# Substitutions at a Tryptophan-Centred Interface: A Minibinder against a Carboxypeptidase-like Domain

Trp73 is the most distinctive residue of this site: a broad aromatic side chain on a target strand, open to a partner. Beside it runs the loop Tyr74, Val75, Gly76, Leu77. Charged and polar groups surround this patch: Asn39, Arg52 and Glu55 on one side, Asp96, Asp97 and Lys99 on the other. The target is the carboxypeptidase-like regulatory domain-containing protein from Hymenobacteraceae.

Target sequence: MVVRLLFVFLVTLLTTSTYGQTKVLTGRTIDEHFQPLSNAAIHTIDSTFTTRADEDGYFRIEVPVNTSKLVAWYVGLETDTFNIESKCYINMLLLDDIKIEFQTVEEAKKFDKKRKKHKKPLYKEAIKKGILKEEKFCS

The binder is an 89-residue minibinder that meets the site with its helices 2 and 3.

Starting binder sequence: NKKIVDADELFELAEKIMELLEQAENTKDLKESKKLMKEIQDLVDEFQEMLRQLPEDDPDYEEIKENLRDIKLAGKQARKSRRKAAEAQ

Everything here is computed: a structure prediction model's view of the interface, not a laboratory assay, decides how each variant is judged. Each variant is compared with the running best and replaces it only if predicted to be better.

## K34L + D42S

In the starting binder, Lys34 on helix 2 forms a salt bridge with target Glu55. Asp42, two turns along, hydrogen-bonds to target Asn39 and forms a salt bridge with target Arg52. What follows if Lys34 becomes Leu and Asp42 becomes Ser?

Result: The pair is predicted to be deleterious, so the starting binder remains the running best. Leu34 only grazes target Ser38, and Ser42 makes slight contact with Asn39 and Arg52. Losing two salt bridges together may be the cost, though the pair cannot show which loss matters.

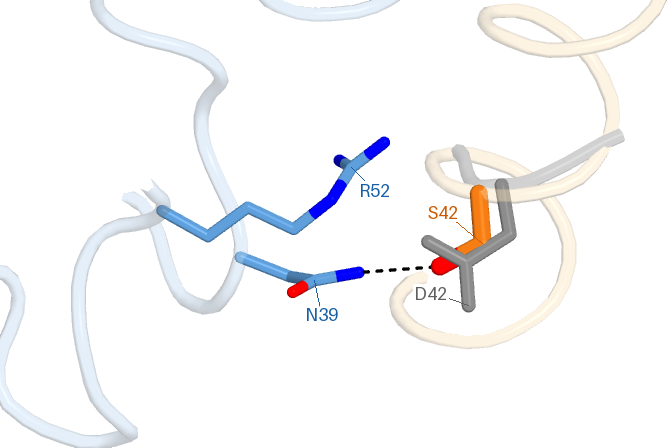
Close-up of D42S with target residues Asn39 and Arg52; the old side chain is gray, the new one orange and the target blue. Throughout, dashed lines are the polar contacts of just the one model drawn; the text follows the consensus of the predictions, so the two can differ.

## Q48K

Binder Gln48, on helix 2, has only slight contact with target Trp73. Does Lys serve better here?

Result: Q48K outperforms its parent in silico and becomes the running best. Lys48 now lies against Trp73. Its long hydrocarbon stretch probably covers the aromatic ring better than the shorter Gln does.

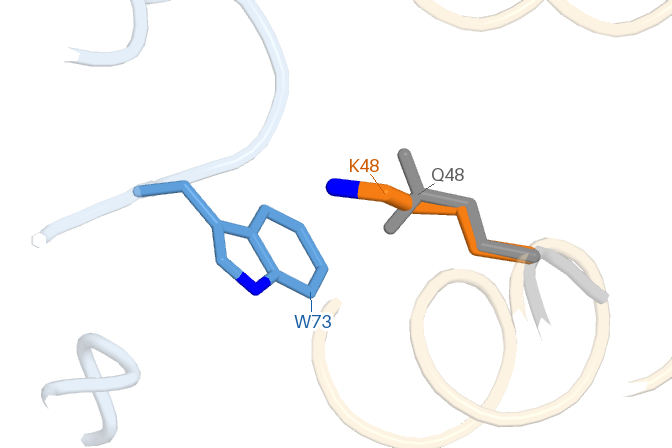
Close-up of Q48K with target residue Trp73.

## V44M

Val44 sits mid-helix 2, against target Trp73 and Val75. Would the longer, flexible Met improve this hydrophobic contact?

Result: Predicted binding is weaker, and Val44 stays. Met44 still touches both residues, and binder Ile40 gains contact with Val75, but binder Gln41 loses its hydrogen bond to the backbone of Trp73. The extra length may fit poorly in this spot.

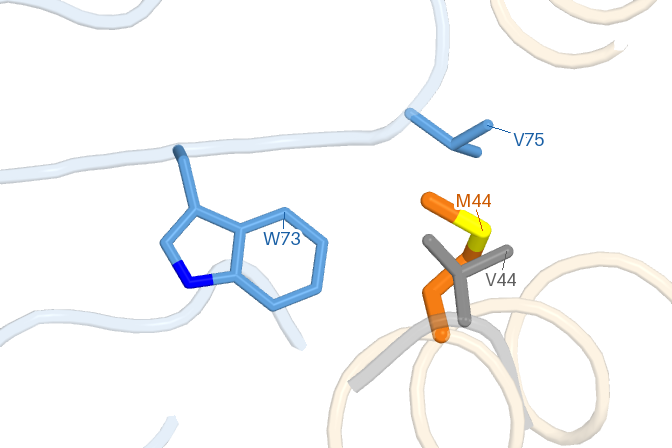
Close-up of V44M with target residues Trp73 and Val75.

## D42Y

Asp42 still holds its hydrogen bond to target Asn39 and its salt bridge with target Arg52. Can Tyr, larger and aromatic, take its place?

Result: This variant underperforms in silico, and Asp42 is retained. Tyr42 merely brushes Asn39 and Arg52. A bulky, uncharged ring is probably a poor substitute for a compact acid beside these polar groups.

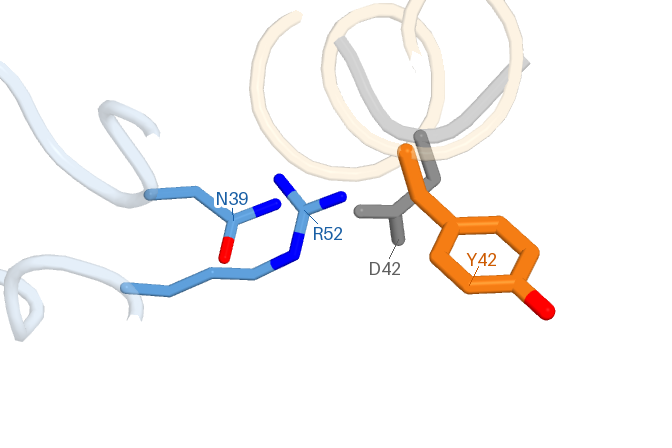
Close-up of D42Y with target residues Asn39 and Arg52.

## K72L

Lys72, on helix 3, lies at the edge of the interface, lightly touching target Gly76 and Asp97. What does a hydrophobic Leu do there?

Result: K72L is predicted to bind worse, so Lys72 remains. Leu72 makes light contact with Val75, Gly76 and Ile98, while binder Ile40 gains contact with Val75. These small changes do not clearly explain the loss.

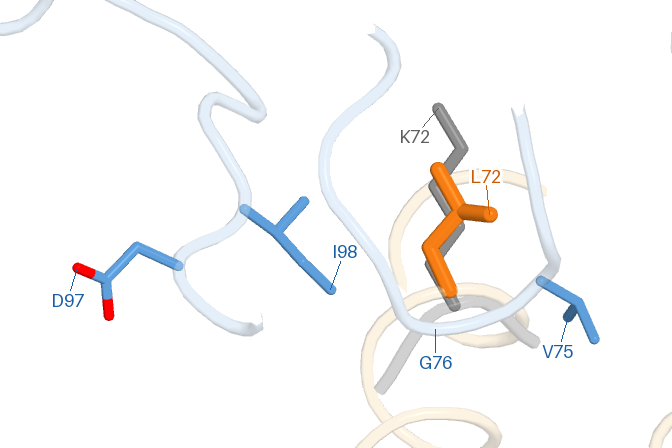
Close-up of K72L with target residues Val75, Gly76, Asp97 and Ile98.

## D45P

Asp45 on helix 2 pairs with target Arg52 in a salt bridge and also rests on target Trp73. How does Pro compare?

Result: The substitution is predicted to be deleterious and is not kept. Pro45 still touches Trp73, but the salt bridge is gone. Nearby contacts shift too: Gln41 loses its hydrogen bond to the Trp73 backbone and Val44 its contact with Val75, although other hydrogen bonds appear. Pro commonly disrupts helices, which may account for the disturbance.

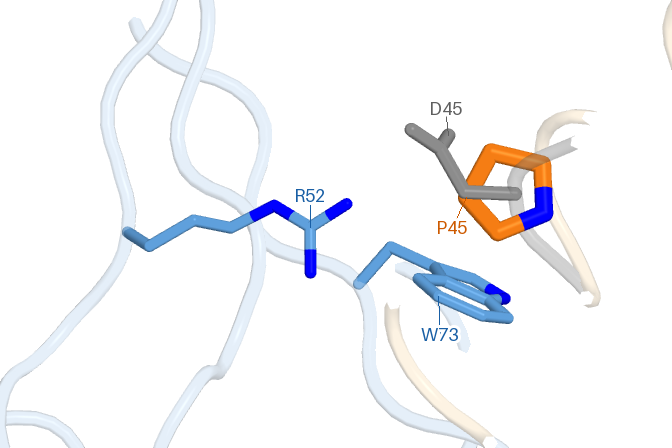
Close-up of D45P with target residues Arg52 and Trp73.

## K34Q

Lys34 again forms its salt bridge with target Glu55. What if a neutral but polar Gln stands there instead?

Result: K34Q is predicted to be neutral, and Lys34 stays in the running best. Gln34 makes only slight contact with Ser38 and Glu55. The salt bridge therefore seems to add little to the prediction, perhaps because it lies at the rim.

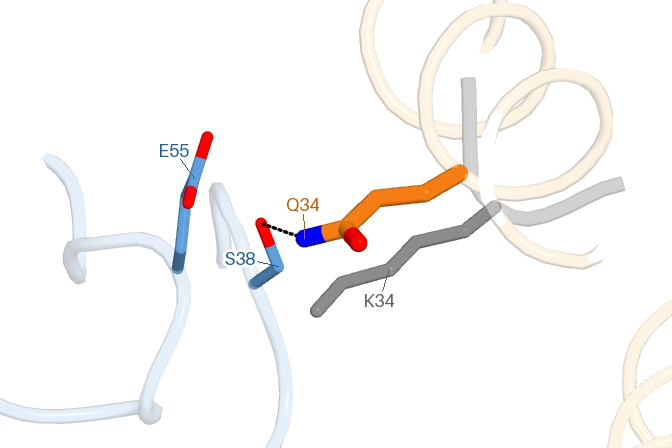
Close-up of K34Q with target residues Ser38 and Glu55.

## I71D

Ile71, on helix 3, barely reaches target Val75. What happens when this hydrophobic residue becomes a charged Asp?

Result: Predicted binding is far weaker, and Ile71 is kept. The model no longer places the binder on the target with any certainty, so there are no new contacts to interpret. So large an effect from a residue with so little target contact may mean that Ile71 supports the binder's own packing, where a charge would be unwelcome.

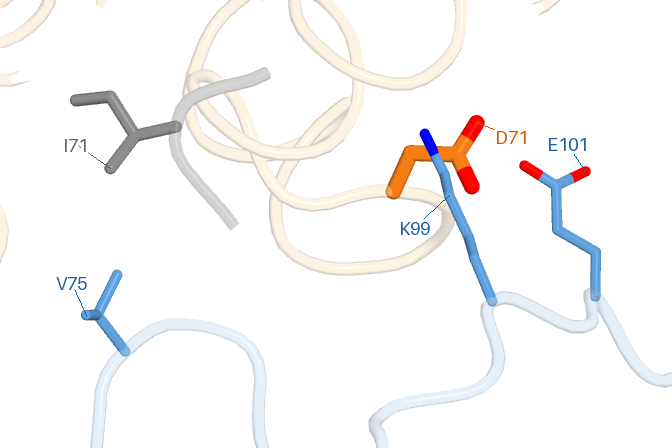
Close-up of I71D, laid onto the earlier design's pose, with target residues Val75, Lys99 and Glu101.

## D45L

Asp45 has its salt bridge with target Arg52 and its contact with target Trp73. This time the replacement is Leu, which is hydrophobic and suits a helix. Is that exchange worthwhile?

Result: D45L is predicted to be beneficial and joins the running best. Leu45 rests against Ala41, Arg52 and Trp73, and binder Arg79 gains a salt bridge with target Asp96. Greasy contact with the Trp probably outweighs the lost charge pairing.

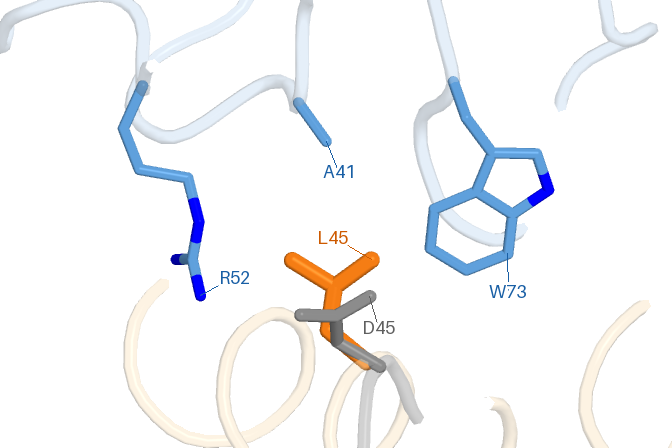
Close-up of D45L with target residues Ala41, Arg52 and Trp73.

## K34L + K38I

In the running best, Lys34 only grazes target Glu55. Lys38, one turn along helix 2, touches target Asn39 and hydrogen-bonds to it through its own backbone. Should both Lys residues give way to hydrophobic ones, Leu and Ile?

Result: Together they are predicted to bind better, and both are carried forward. Ile38 keeps the backbone hydrogen bond and now contacts Ser38, Asn39 and Glu55, while Leu34 lightly touches Ser38. Ile38's closer packing is a plausible source of the gain, but neither substitution is tested alone here.

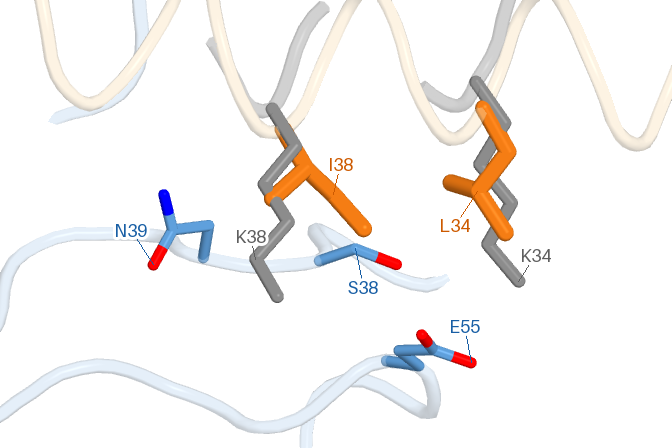
Close-up of K34L + K38I with target residues Ser38, Asn39 and Glu55.

## D42S

Asp42 still binds target Asn39 by a hydrogen bond and target Arg52 by a salt bridge. With Leu34, Ile38 and Leu45 now nearby, how does Ser fare on its own?

Result: The change is predicted to be neutral, and Asp42 stays. Ser42 hydrogen-bonds to both Asn39 and Arg52. A small polar group can apparently stand in for the acid in this setting.

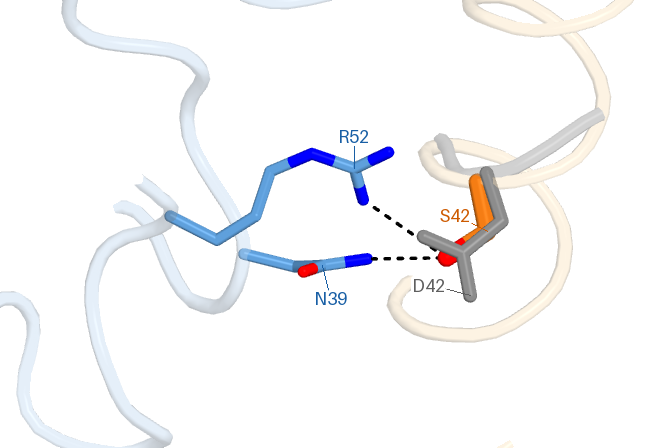
Close-up of D42S with target residues Asn39 and Arg52.

## V44I

Val44 continues to touch target Trp73 and Val75. Ile adds a single carbon. Does it help?

Result: V44I underperforms in silico, leaving Val44 in place. Ile44 touches the same two residues, so the contacts alone do not explain the drop. Limited room is one possible reason.

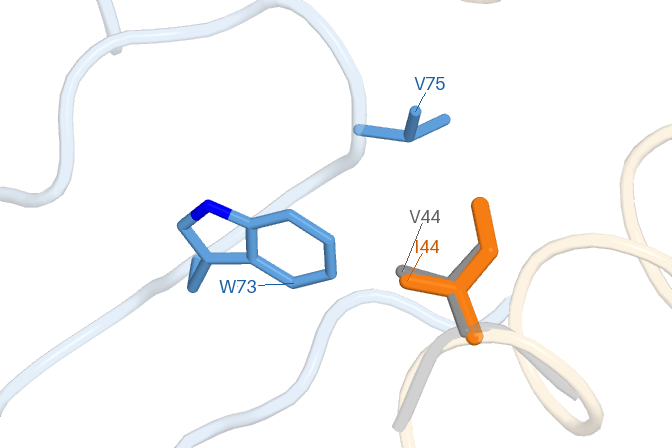
Close-up of V44I with target residues Trp73 and Val75.

## V44A + K72Q + K76Q

Val44 touches target Trp73 and Val75. On helix 3, Lys72 lightly contacts Trp73, Val75, Gly76 and Asp97, while Lys76 rests on Asp96 and hydrogen-bonds to the backbone of Asp97. What if Val44 shrinks to Ala and both Lys residues become Gln?

Result: The trio is predicted to be beneficial and becomes the running best. Ala44 still touches Trp73 and Val75. Gln72 contacts Trp73 and Gly76, with hydrogen bonds to Asp97 and to the backbone of Gly76 and Leu77. Gln76 hydrogen-bonds to the backbone of Gly76 and Asp97. The new polar contacts with the loop may drive the gain, but the three effects cannot be separated.

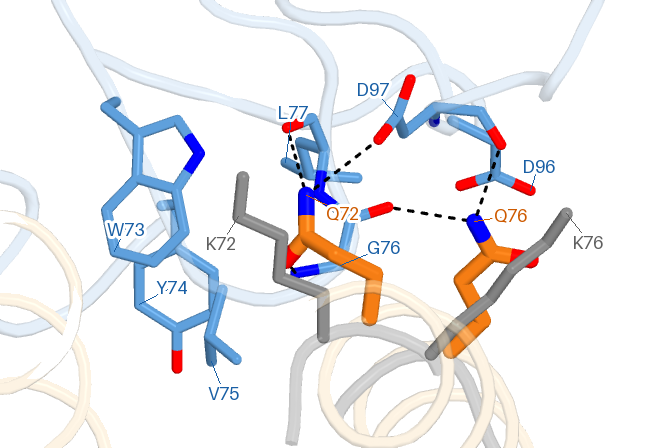
Close-up of K72Q + K76Q with target residues Trp73, Tyr74, Val75, Gly76, Leu77, Asp96 and Asp97.

## R69Y

Arg69, on helix 3, lies against target Lys99. Does an aromatic Tyr do this job differently?

Result: R69Y is predicted to be neutral, so Arg69 stays. Tyr69 also lies against Lys99, and binder Lys48 gains a hydrogen bond to target Thr79. Similar contact with Lys99 may explain the similar outcome.

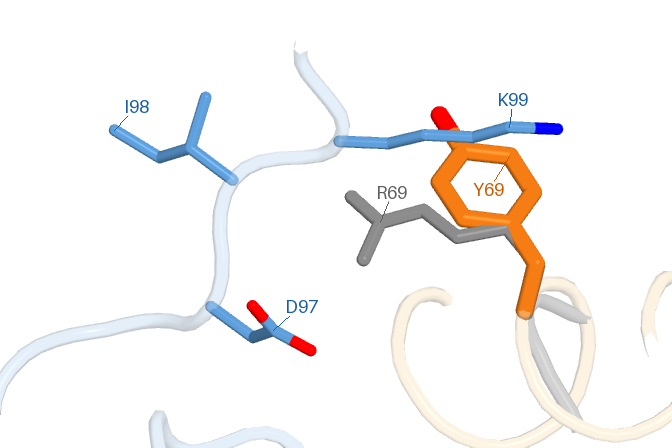
Close-up of R69Y with target residues Asp97, Ile98 and Lys99.

## I38R + A44I + K48W

Ile38 packs against target Asn39 and hydrogen-bonds to it through its backbone. Ala44 touches target Trp73 and Val75, and Lys48 lies on Trp73. How do Arg, Ile and Trp perform in their places?

Result: Predicted binding is weaker, and none of the three is adopted. Arg38 gains a hydrogen bond to Ser38, and Ile44 keeps its contacts, but Trp48 hardly meets Trp73. Gln41 also loses its hydrogen bond to the Trp73 backbone. Added bulk may be crowding helix 2, though no single substitution can be blamed.

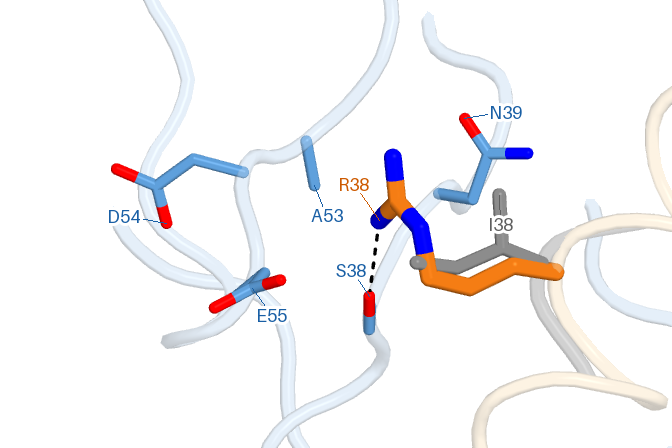
Close-up of I38R with target residues Ser38, Asn39, Ala53, Asp54 and Glu55.

## E66N

Glu66, on helix 3, forms a salt bridge with target Lys99. Is its charge needed?

Result: The variant is predicted to be neutral, and Glu66 is retained. Asn66 has no lasting contact with the target. This salt bridge, like the one from Lys34, appears to contribute little to the prediction.

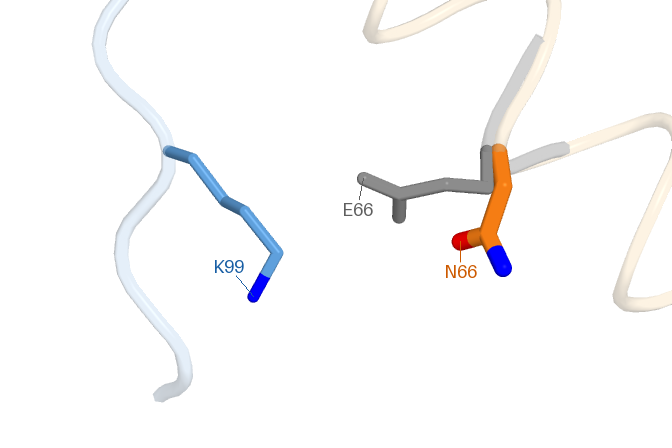
Close-up of E66N with target residue Lys99.

## Q72I

Gln72 contacts target Trp73 and Gly76 and hydrogen-bonds to Asp97 and to the backbone of Gly76 and Leu77. Can hydrophobic Ile replace it?

Result: Q72I makes no clear difference in silico, so Gln72 stays. Ile72 packs against Gly76 and Asp97 without the hydrogen bonds. Hydrophobic contact may offset their loss.

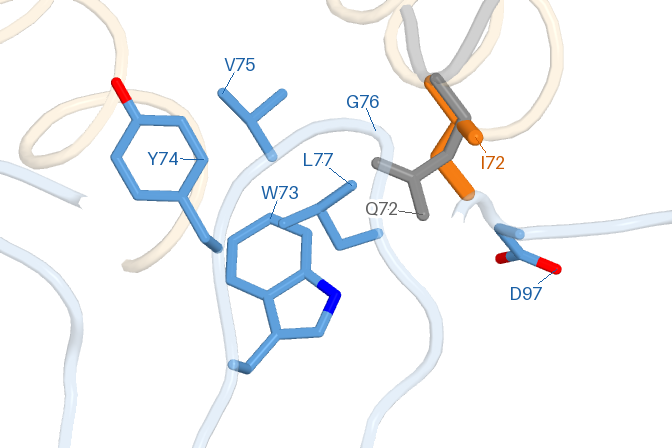
Close-up of Q72I with target residues Trp73, Tyr74, Val75, Gly76, Leu77 and Asp97.

## The Best Design

The overall best carries K34L, K38I, V44A, D45L, Q48K, K72Q and K76Q. It is predicted to outperform the starting binder by a wide margin, with a confidently modelled interface.

Final binder sequence: NKKIVDADELFELAEKIMELLEQAENTKDLKESLKLMIEIQDLALEFKEMLRQLPEDDPDYEEIKENLRDIQLAGQQARKSRRKAAEAQ

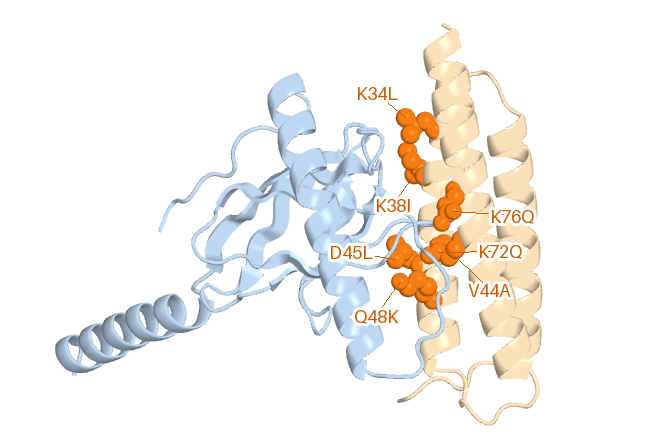
The whole final complex, with the target pale blue, the binder pale orange and the side chains that differ from the start shown as orange spheres.

## What This Target Wants from a Binder

The predictions favor a helix laid closely over Trp73. Position 45 should be hydrophobic: Leu is favored over Asp, and Pro is disfavored. Position 48 suits Lys, whose long chain covers the ring. Position 44 appears to want a small side chain, since Met and Ile are each predicted to be worse than Val; Ala is favored only as part of a trio.

Toward Asn39 and Glu55, hydrophobic residues at 34 and 38 are favored as a pair. Position 42 suits a compact polar residue: Asp serves throughout, Ser matches it in the later background, and Tyr does not.

On helix 3, Gln at 72 and 76 offers hydrogen bonds to the loop and Asp97, but its benefit is seen only alongside V44A, and Ile does equally well at 72. Positions 66 and 69, near Lys99, tolerate the changes tried. Ile71 is best left hydrophobic, even though it scarcely touches the target.

The predictions therefore advise against bulk at 44, a large aromatic at 42, Pro at 45 and charge at 71. They also suggest that a salt bridge at the rim can be worth less than close contact with the Trp.